A nanobody against a calponin-homology domain

The binder covers a patch of helices and loops on a calponin-homology domain-containing protein from Spirurina, where hydrophobic side chains lie among charged ones. All structures and binding effects here come from a model, and experiments might show something different.

Target sequence: MKKGDFVEIQAHITVIVTLQDEIFSQAQVIKPFNPASIKEALLRWCQHKLQGYPVKVTNFSSSWADGMAFCALIHRFAPDAFDFNMLDPRNRRGNFELAFKVAEDNGVVPLLEVDDMLMMGDRPDWKCVFTYVQTFYKEFKDRP

Starting nanobody: EVQLVESGGGLVQAGGSLRLSCVASGISVRSSGLAWYRQPPGNERDWVATIQLRLIYYADSVKGRFTVSRDNAKNTLYLQMNSLEPEDTATYYCWDWFDQIWGQGTLVTVSS

Residues are numbered sequentially along each chain, not by an antibody scheme. Edits are always to the binder, and target residues are identified as such. Each step is compared with the reference, the best design so far, which is initially the starting nanobody.

Step 1. What do I27→L in CDR1 and F98→Y in CDR3 do to recognition of the target?

Prediction: Recognition suffers. In the reference, I27 only grazes target K127, while F98 rests against target W126, K127 and F130. A hydroxyl may be awkward in that largely nonpolar spot, but the variant cannot be placed reliably, so neither edit can be singled out. Both are dropped.

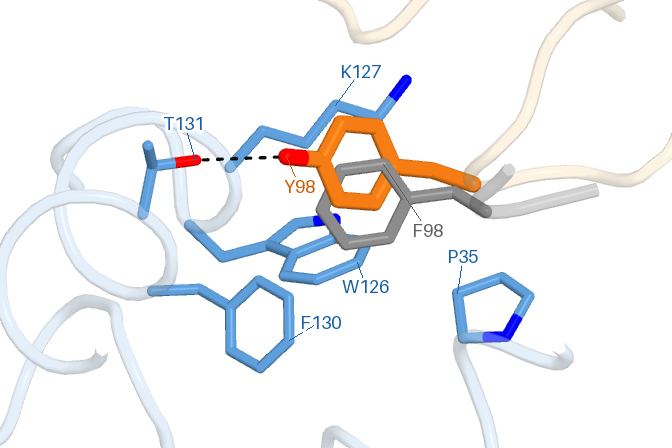
F98→Y near target W126, K127 and F130, with the old side chain gray, the new one orange and target residues blue. Here and below, any dashes link polar atoms that lie close in one sampled model; the text counts only contacts that most of the models share.

Step 2. Do S31→G in CDR1 and Y57→Q in CDR2 improve recognition?

Prediction: Yes, recognition improves. S31 gives up a hydrogen bond to target D125, and glycine only brushes that area. Y57 lay against target I9 and H12, whereas glutamine finds no lasting partner. Binder Q100 also leaves target P35. These losses do not explain the gain, but both edits enter the reference.

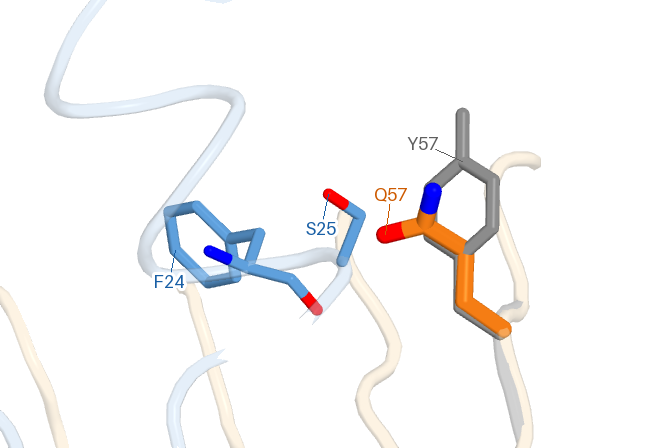
Y57→Q with target F24 and S25, the old binder laid onto the new pose.

Step 3. Could T50→V in CDR2 boost binding?

Prediction: No, binding likely stays level. Threonine has no stable contact with the target. Valine, similar in shape but with a methyl in place of the hydroxyl, meets target F24. That nonpolar contact apparently adds little, and the reference keeps T50.

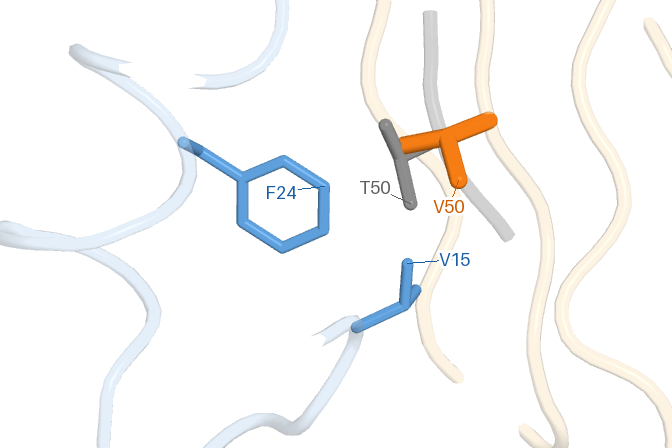
T50→V with target V15 and F24.

Step 4. By the best estimate, do G31→N in CDR1 and Q57→Y in CDR2 strengthen, weaken or preserve binding?

Prediction: They weaken it, by this estimate. G31 sits close to target D125, K127 and C128, and Q57 has no regular partner. Asparagine might crowd the space beside glycine, but the variant has no dependable pose, and the return of tyrosine could also matter. Neither edit is kept.

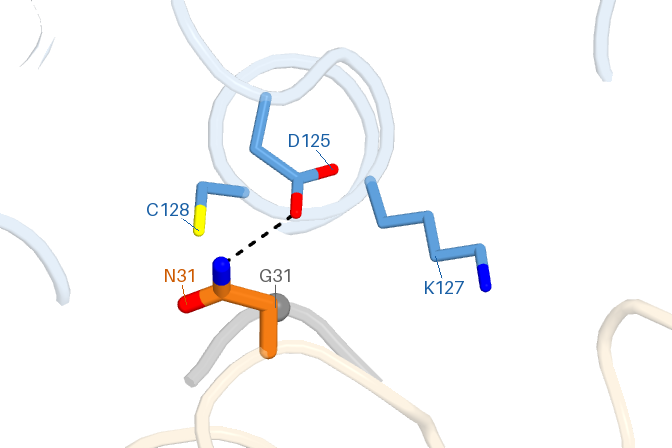
G31→N with target D125, K127 and C128.

Step 5. Do Q52→H in CDR2 and W97→L in CDR3 improve affinity?

Prediction: No, the expected affinity drops. In the reference, Q52 leans on target T131, and W97 on target Q20 and P35. Leucine offers much less surface than tryptophan, a plausible cost, though histidine may contribute too. The model finds no convincing placement for this variant, and the reference stands.

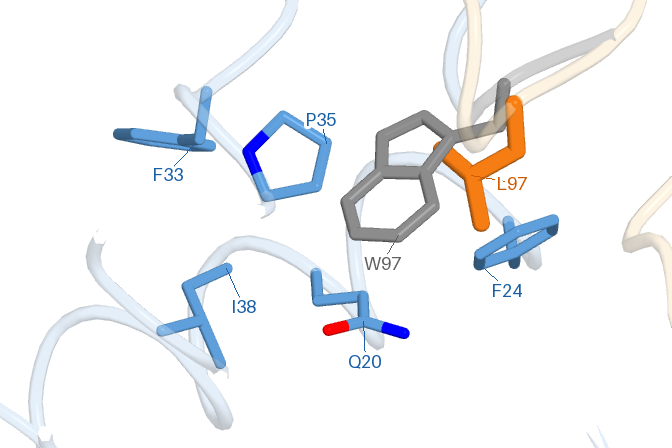
W97→L with target Q20, F33 and P35, the variant laid onto the earlier design's pose.

Step 6. How does R30→F in CDR1 affect recognition?

Prediction: Recognition improves. Arginine formed a salt bridge with target D116 and lay against target C128. Phenylalanine keeps only the C128 contact, and the binder shifts. Binder R54 now pairs with target D116 but loses its hydrogen bond to the backbone of target P110. Framework W47 reaches target Q20, while Q52 leaves target T131.

A nonpolar ring may suit the cysteine's surroundings, especially with another arginine available for the acid. This edit acts alone, so it earns the credit, and F30 joins the reference.

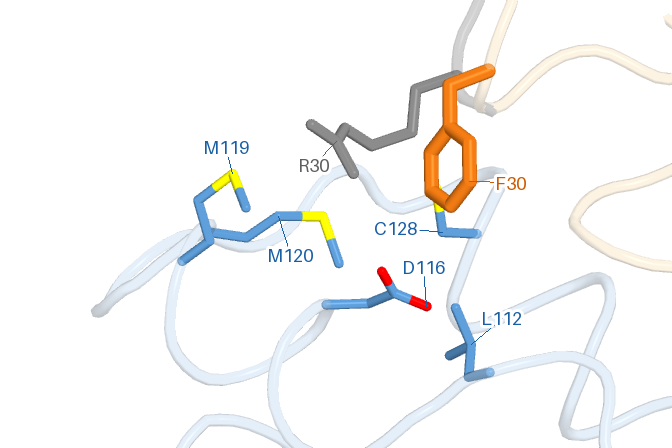
R30→F with target L112, D116 and C128.

Step 7. Do L53→S in CDR2 and W97→F in CDR3 give better recognition?

Prediction: No, recognition worsens sharply. L53 nestles among target L111, L112, C128 and T131, and W97 now lies on target F33 and F130. Small, polar serine would leave the first site poorly filled, and phenylalanine would cover less of the second. With no trustworthy pose for the variant, these remain inferences. Both edits are discarded.

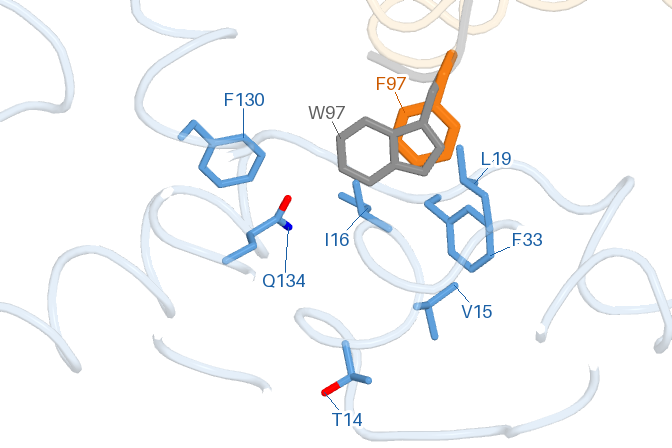
W97→F with target I16, F33 and F130.

Step 8. Could G33→A in CDR1 and R54→H in CDR2 boost binding?

Prediction: Yes, they likely boost it. Neither glycine nor alanine at binder position 33 holds a target contact. R54 lay along target L111 and E113, with salt bridges to target E113 and D116. In the shifted pose, H54 fits against all of these, hydrogen-bonds to D116 and makes a backbone-to-backbone hydrogen bond with L111.

The compact ring may let the backbones come together, while alanine may stiffen its own loop. Their shares cannot be separated, and both are carried forward.

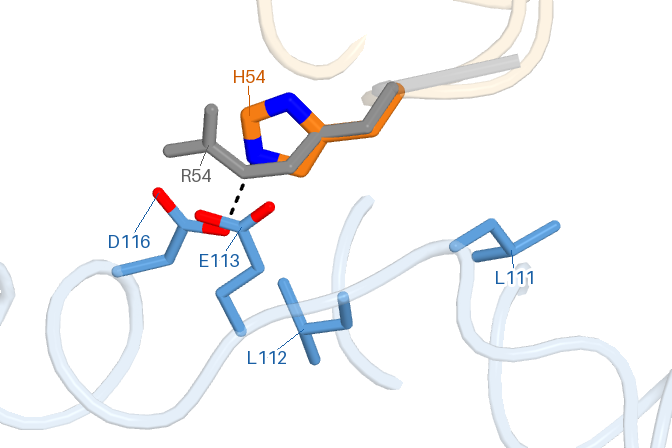
R54→H with target L111, E113 and D116.

Step 9. Would F30→Y and S32→T, both in CDR1, strengthen, weaken or preserve binding?

Prediction: They weaken it greatly, by this estimate. F30 rests on target D116 and C128. Tyrosine keeps C128 and hydrogen-bonds to D116, while threonine, like serine, only skims target K127. The binder moves, however, and H54 loses both its packing and its backbone bond with target L111. The new hydrogen bond may come at the expense of a more valuable fit next door. The reference is unchanged.

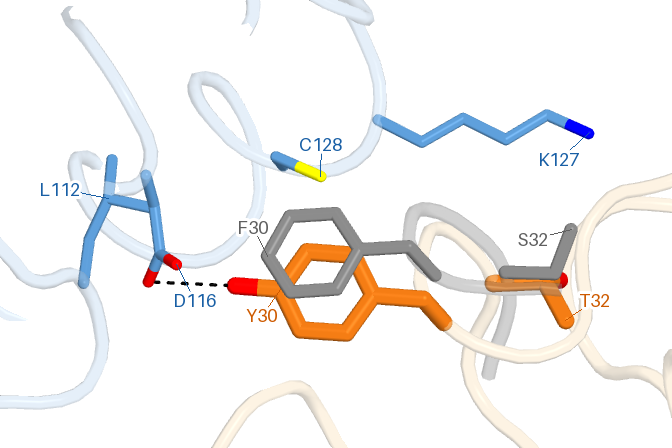
F30→Y and S32→T with target D116, K127 and C128.

Step 10. Is affinity improved by T50→L and H54→Q in CDR2?

Prediction: No, the modelled affinity drops steeply. Leucine at position 50 stays as unengaged as threonine. Q54 still touches target L111 but lacks histidine's backbone bond and its contacts with target E113 and D116. In the altered pose, Q52 gains a hydrogen bond to target T131, apparently too little to compensate. The losses point toward position 54, though leucine may play a part. Neither edit is retained.

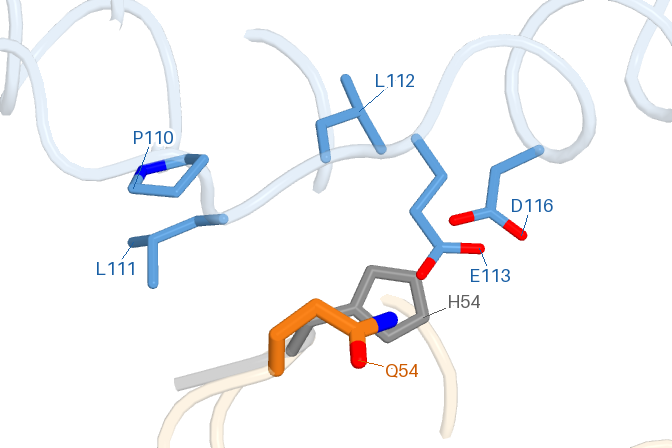
H54→Q with target L111, E113 and D116.

Step 11. What is the effect on recognition of H54→R and Q57→Y in CDR2?

Prediction: Recognition suffers. Arginine restores the salt bridges to target E113 and D116 and hydrogen-bonds to the backbone of target L111. As the pose shifts, though, histidine's backbone-to-backbone pairing and its packing against L111 disappear. Y57, unlike glutamine, touches and hydrogen-bonds to target T14. Close fit may matter more than charge pairing at position 54, although tyrosine could share the blame. H54 and Q57 stay.

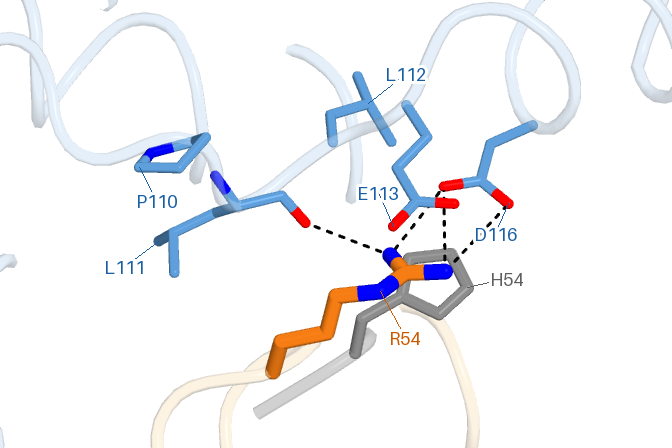
H54→R with target L111, E113 and D116.

Step 12. Does A59→L in CDR2 confer better recognition?

Prediction: No, recognition is essentially unaffected. The pose moves, but neither alanine nor leucine settles against the target, so the extra hydrophobic bulk seems to have nothing to bury. The reference keeps A59.

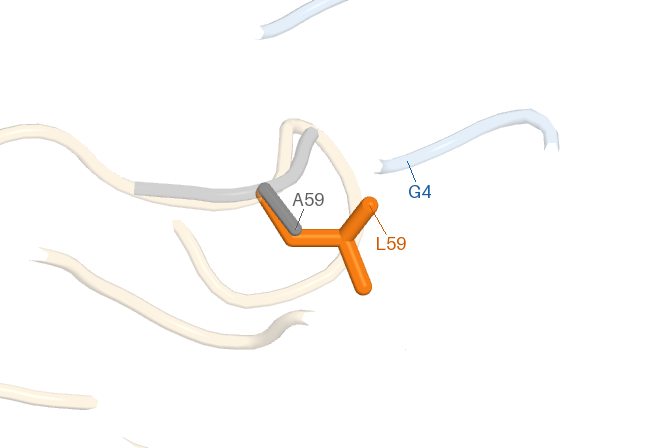
A59→L with target G4, the old binder laid onto the new pose.

Step 13. Could T50→S in CDR2 and F98→L in CDR3 boost binding?

Prediction: No, they likely reduce it. Serine makes only glancing contact with target H12 and I13, where threonine had no steady contact. L98 keeps target W126 and K127 and reaches target P35, but loses target F130. With the binder repositioned, W97 also lets go of target P35, I38 and F130. This suggests that the F98 ring helps seat its neighbour, though serine's role is not isolated. Both edits are set aside.

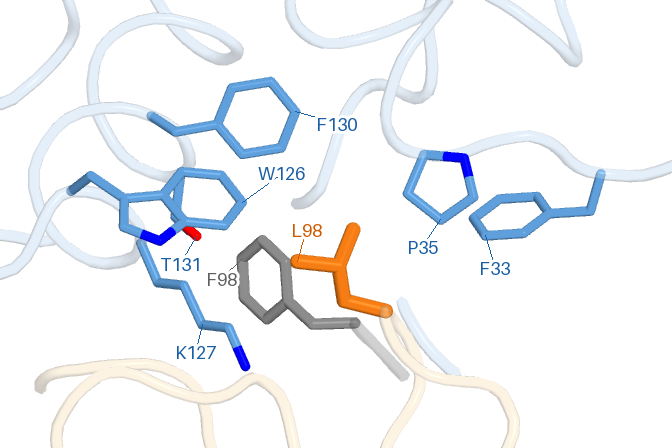
F98→L with target P35, W126, K127 and F130.

Step 14. Are W97→Y and F98→Y in CDR3 estimated to strengthen, weaken or preserve binding?

Prediction: They weaken it, by this estimate. Position 97 trades target P35, I38 and F130 for target I13, I16 and F33, plus a hydrogen bond to target Q20. Y98 keeps target K127 and F130, loses target W126 and hydrogen-bonds to target T131 and Q134.

The shifted binder also brings Y37, W47 and T50 against target I9, H12 and I13, respectively. Hydroxyls finding polar partners may draw the loop out of a better hydrophobic fit. The reference keeps W97 and F98.

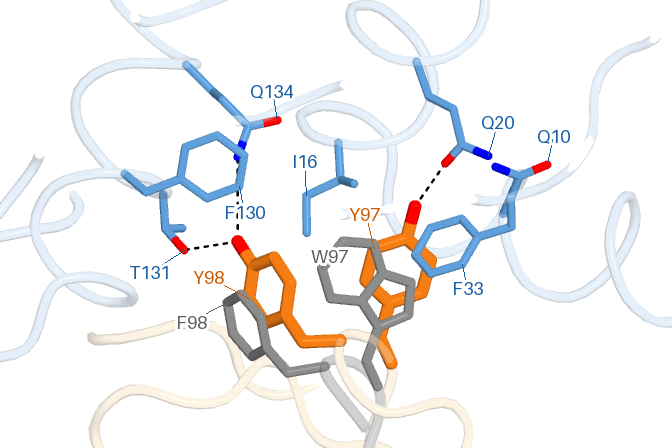
W97→Y and F98→Y with target I16, Q20, F33, F130, T131 and Q134.

Step 15. Does L53→I in CDR2 improve affinity?

Prediction: No, the computed affinity is steady. Despite a change in pose, isoleucine touches the same target residues as leucine: L111, L112, C128 and T131. The site seems to accept either branching pattern in a hydrophobic side chain of this size. L53 remains.

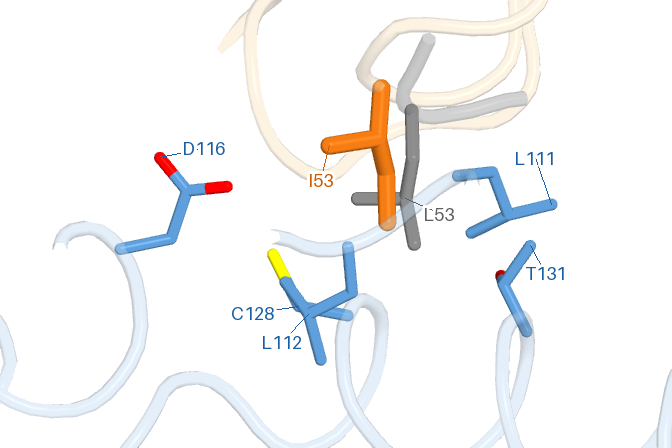
L53→I with target L111, L112, C128 and T131.

Step 16. How do G31→S in CDR1 and D99→T in CDR3 affect recognition?

Prediction: Recognition improves. Where glycine only brushed the surface, serine sits against target D125 and hydrogen-bonds to it, as in the starting nanobody. T99 gives up aspartate's salt bridge to target K127 without finding another partner, and the pose shifts. The restored bond may help, and an exposed salt bridge may be worth little. Yet serine was removed in the favorable pair of step 2, so its own value is uncertain. Both edits are kept.

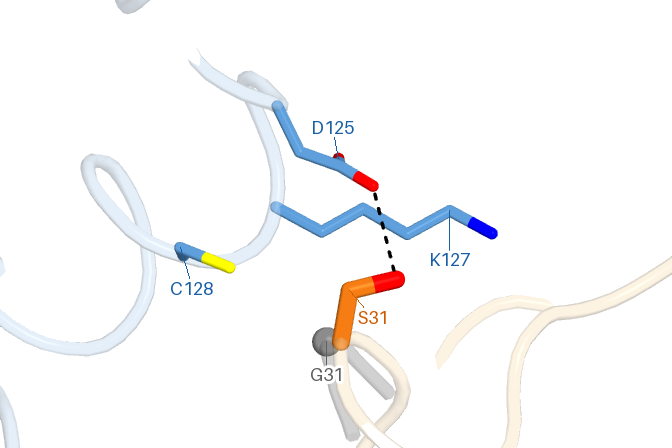
G31→S with target D125, K127 and C128.

The design from step 16 is the best overall, and is predicted to bind far better than the start. It carries R30→F, G33→A, R54→H, Y57→Q and D99→T, with position 31 back to serine.

Final nanobody: EVQLVESGGGLVQAGGSLRLSCVASGISVFSSALAWYRQPPGNERDWVATIQLHLIQYADSVKGRFTVSRDNAKNTLYLQMNSLEPEDTATYYCWDWFTQIWGQGTLVTVSS

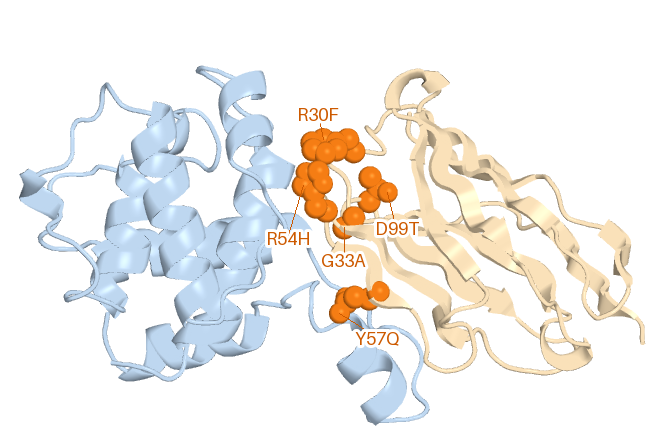
The whole final complex, with the target pale blue, the binder pale orange and side chains that differ from the start as orange spheres.

What does this target want from a binder?

The predictions favor hydrophobic coverage of two areas. In one, binder W97 spreads over target I16, F33, P35, I38 and F130, beside F98 on target W126, K127 and F130. In the other, leucine or isoleucine at binder position 53 fills the space among target L111, L112, C128 and T131, with F30 also on C128 and L55 on target V109 and L111.

At the polar edge, they favor H54, which pairs its backbone with target L111 and hydrogen-bonds to target D116. Position 31 does well when small, with serine able to bond to target D125. Framework W47 adds contact with target Q20 and F24, and binder Y37 and W95 with target I30. Valine at position 50 or leucine at 59 brings no predicted gain.

The predictions argue against shrinking the side chains at 53, 97 and 98, putting tyrosine at 30, 97 or 98, or replacing H54, although all that evidence comes from paired edits. Salt bridges need not be preserved for their own sake, and new hydrogen bonds are best avoided when they cost the close packing around target L111 or F130.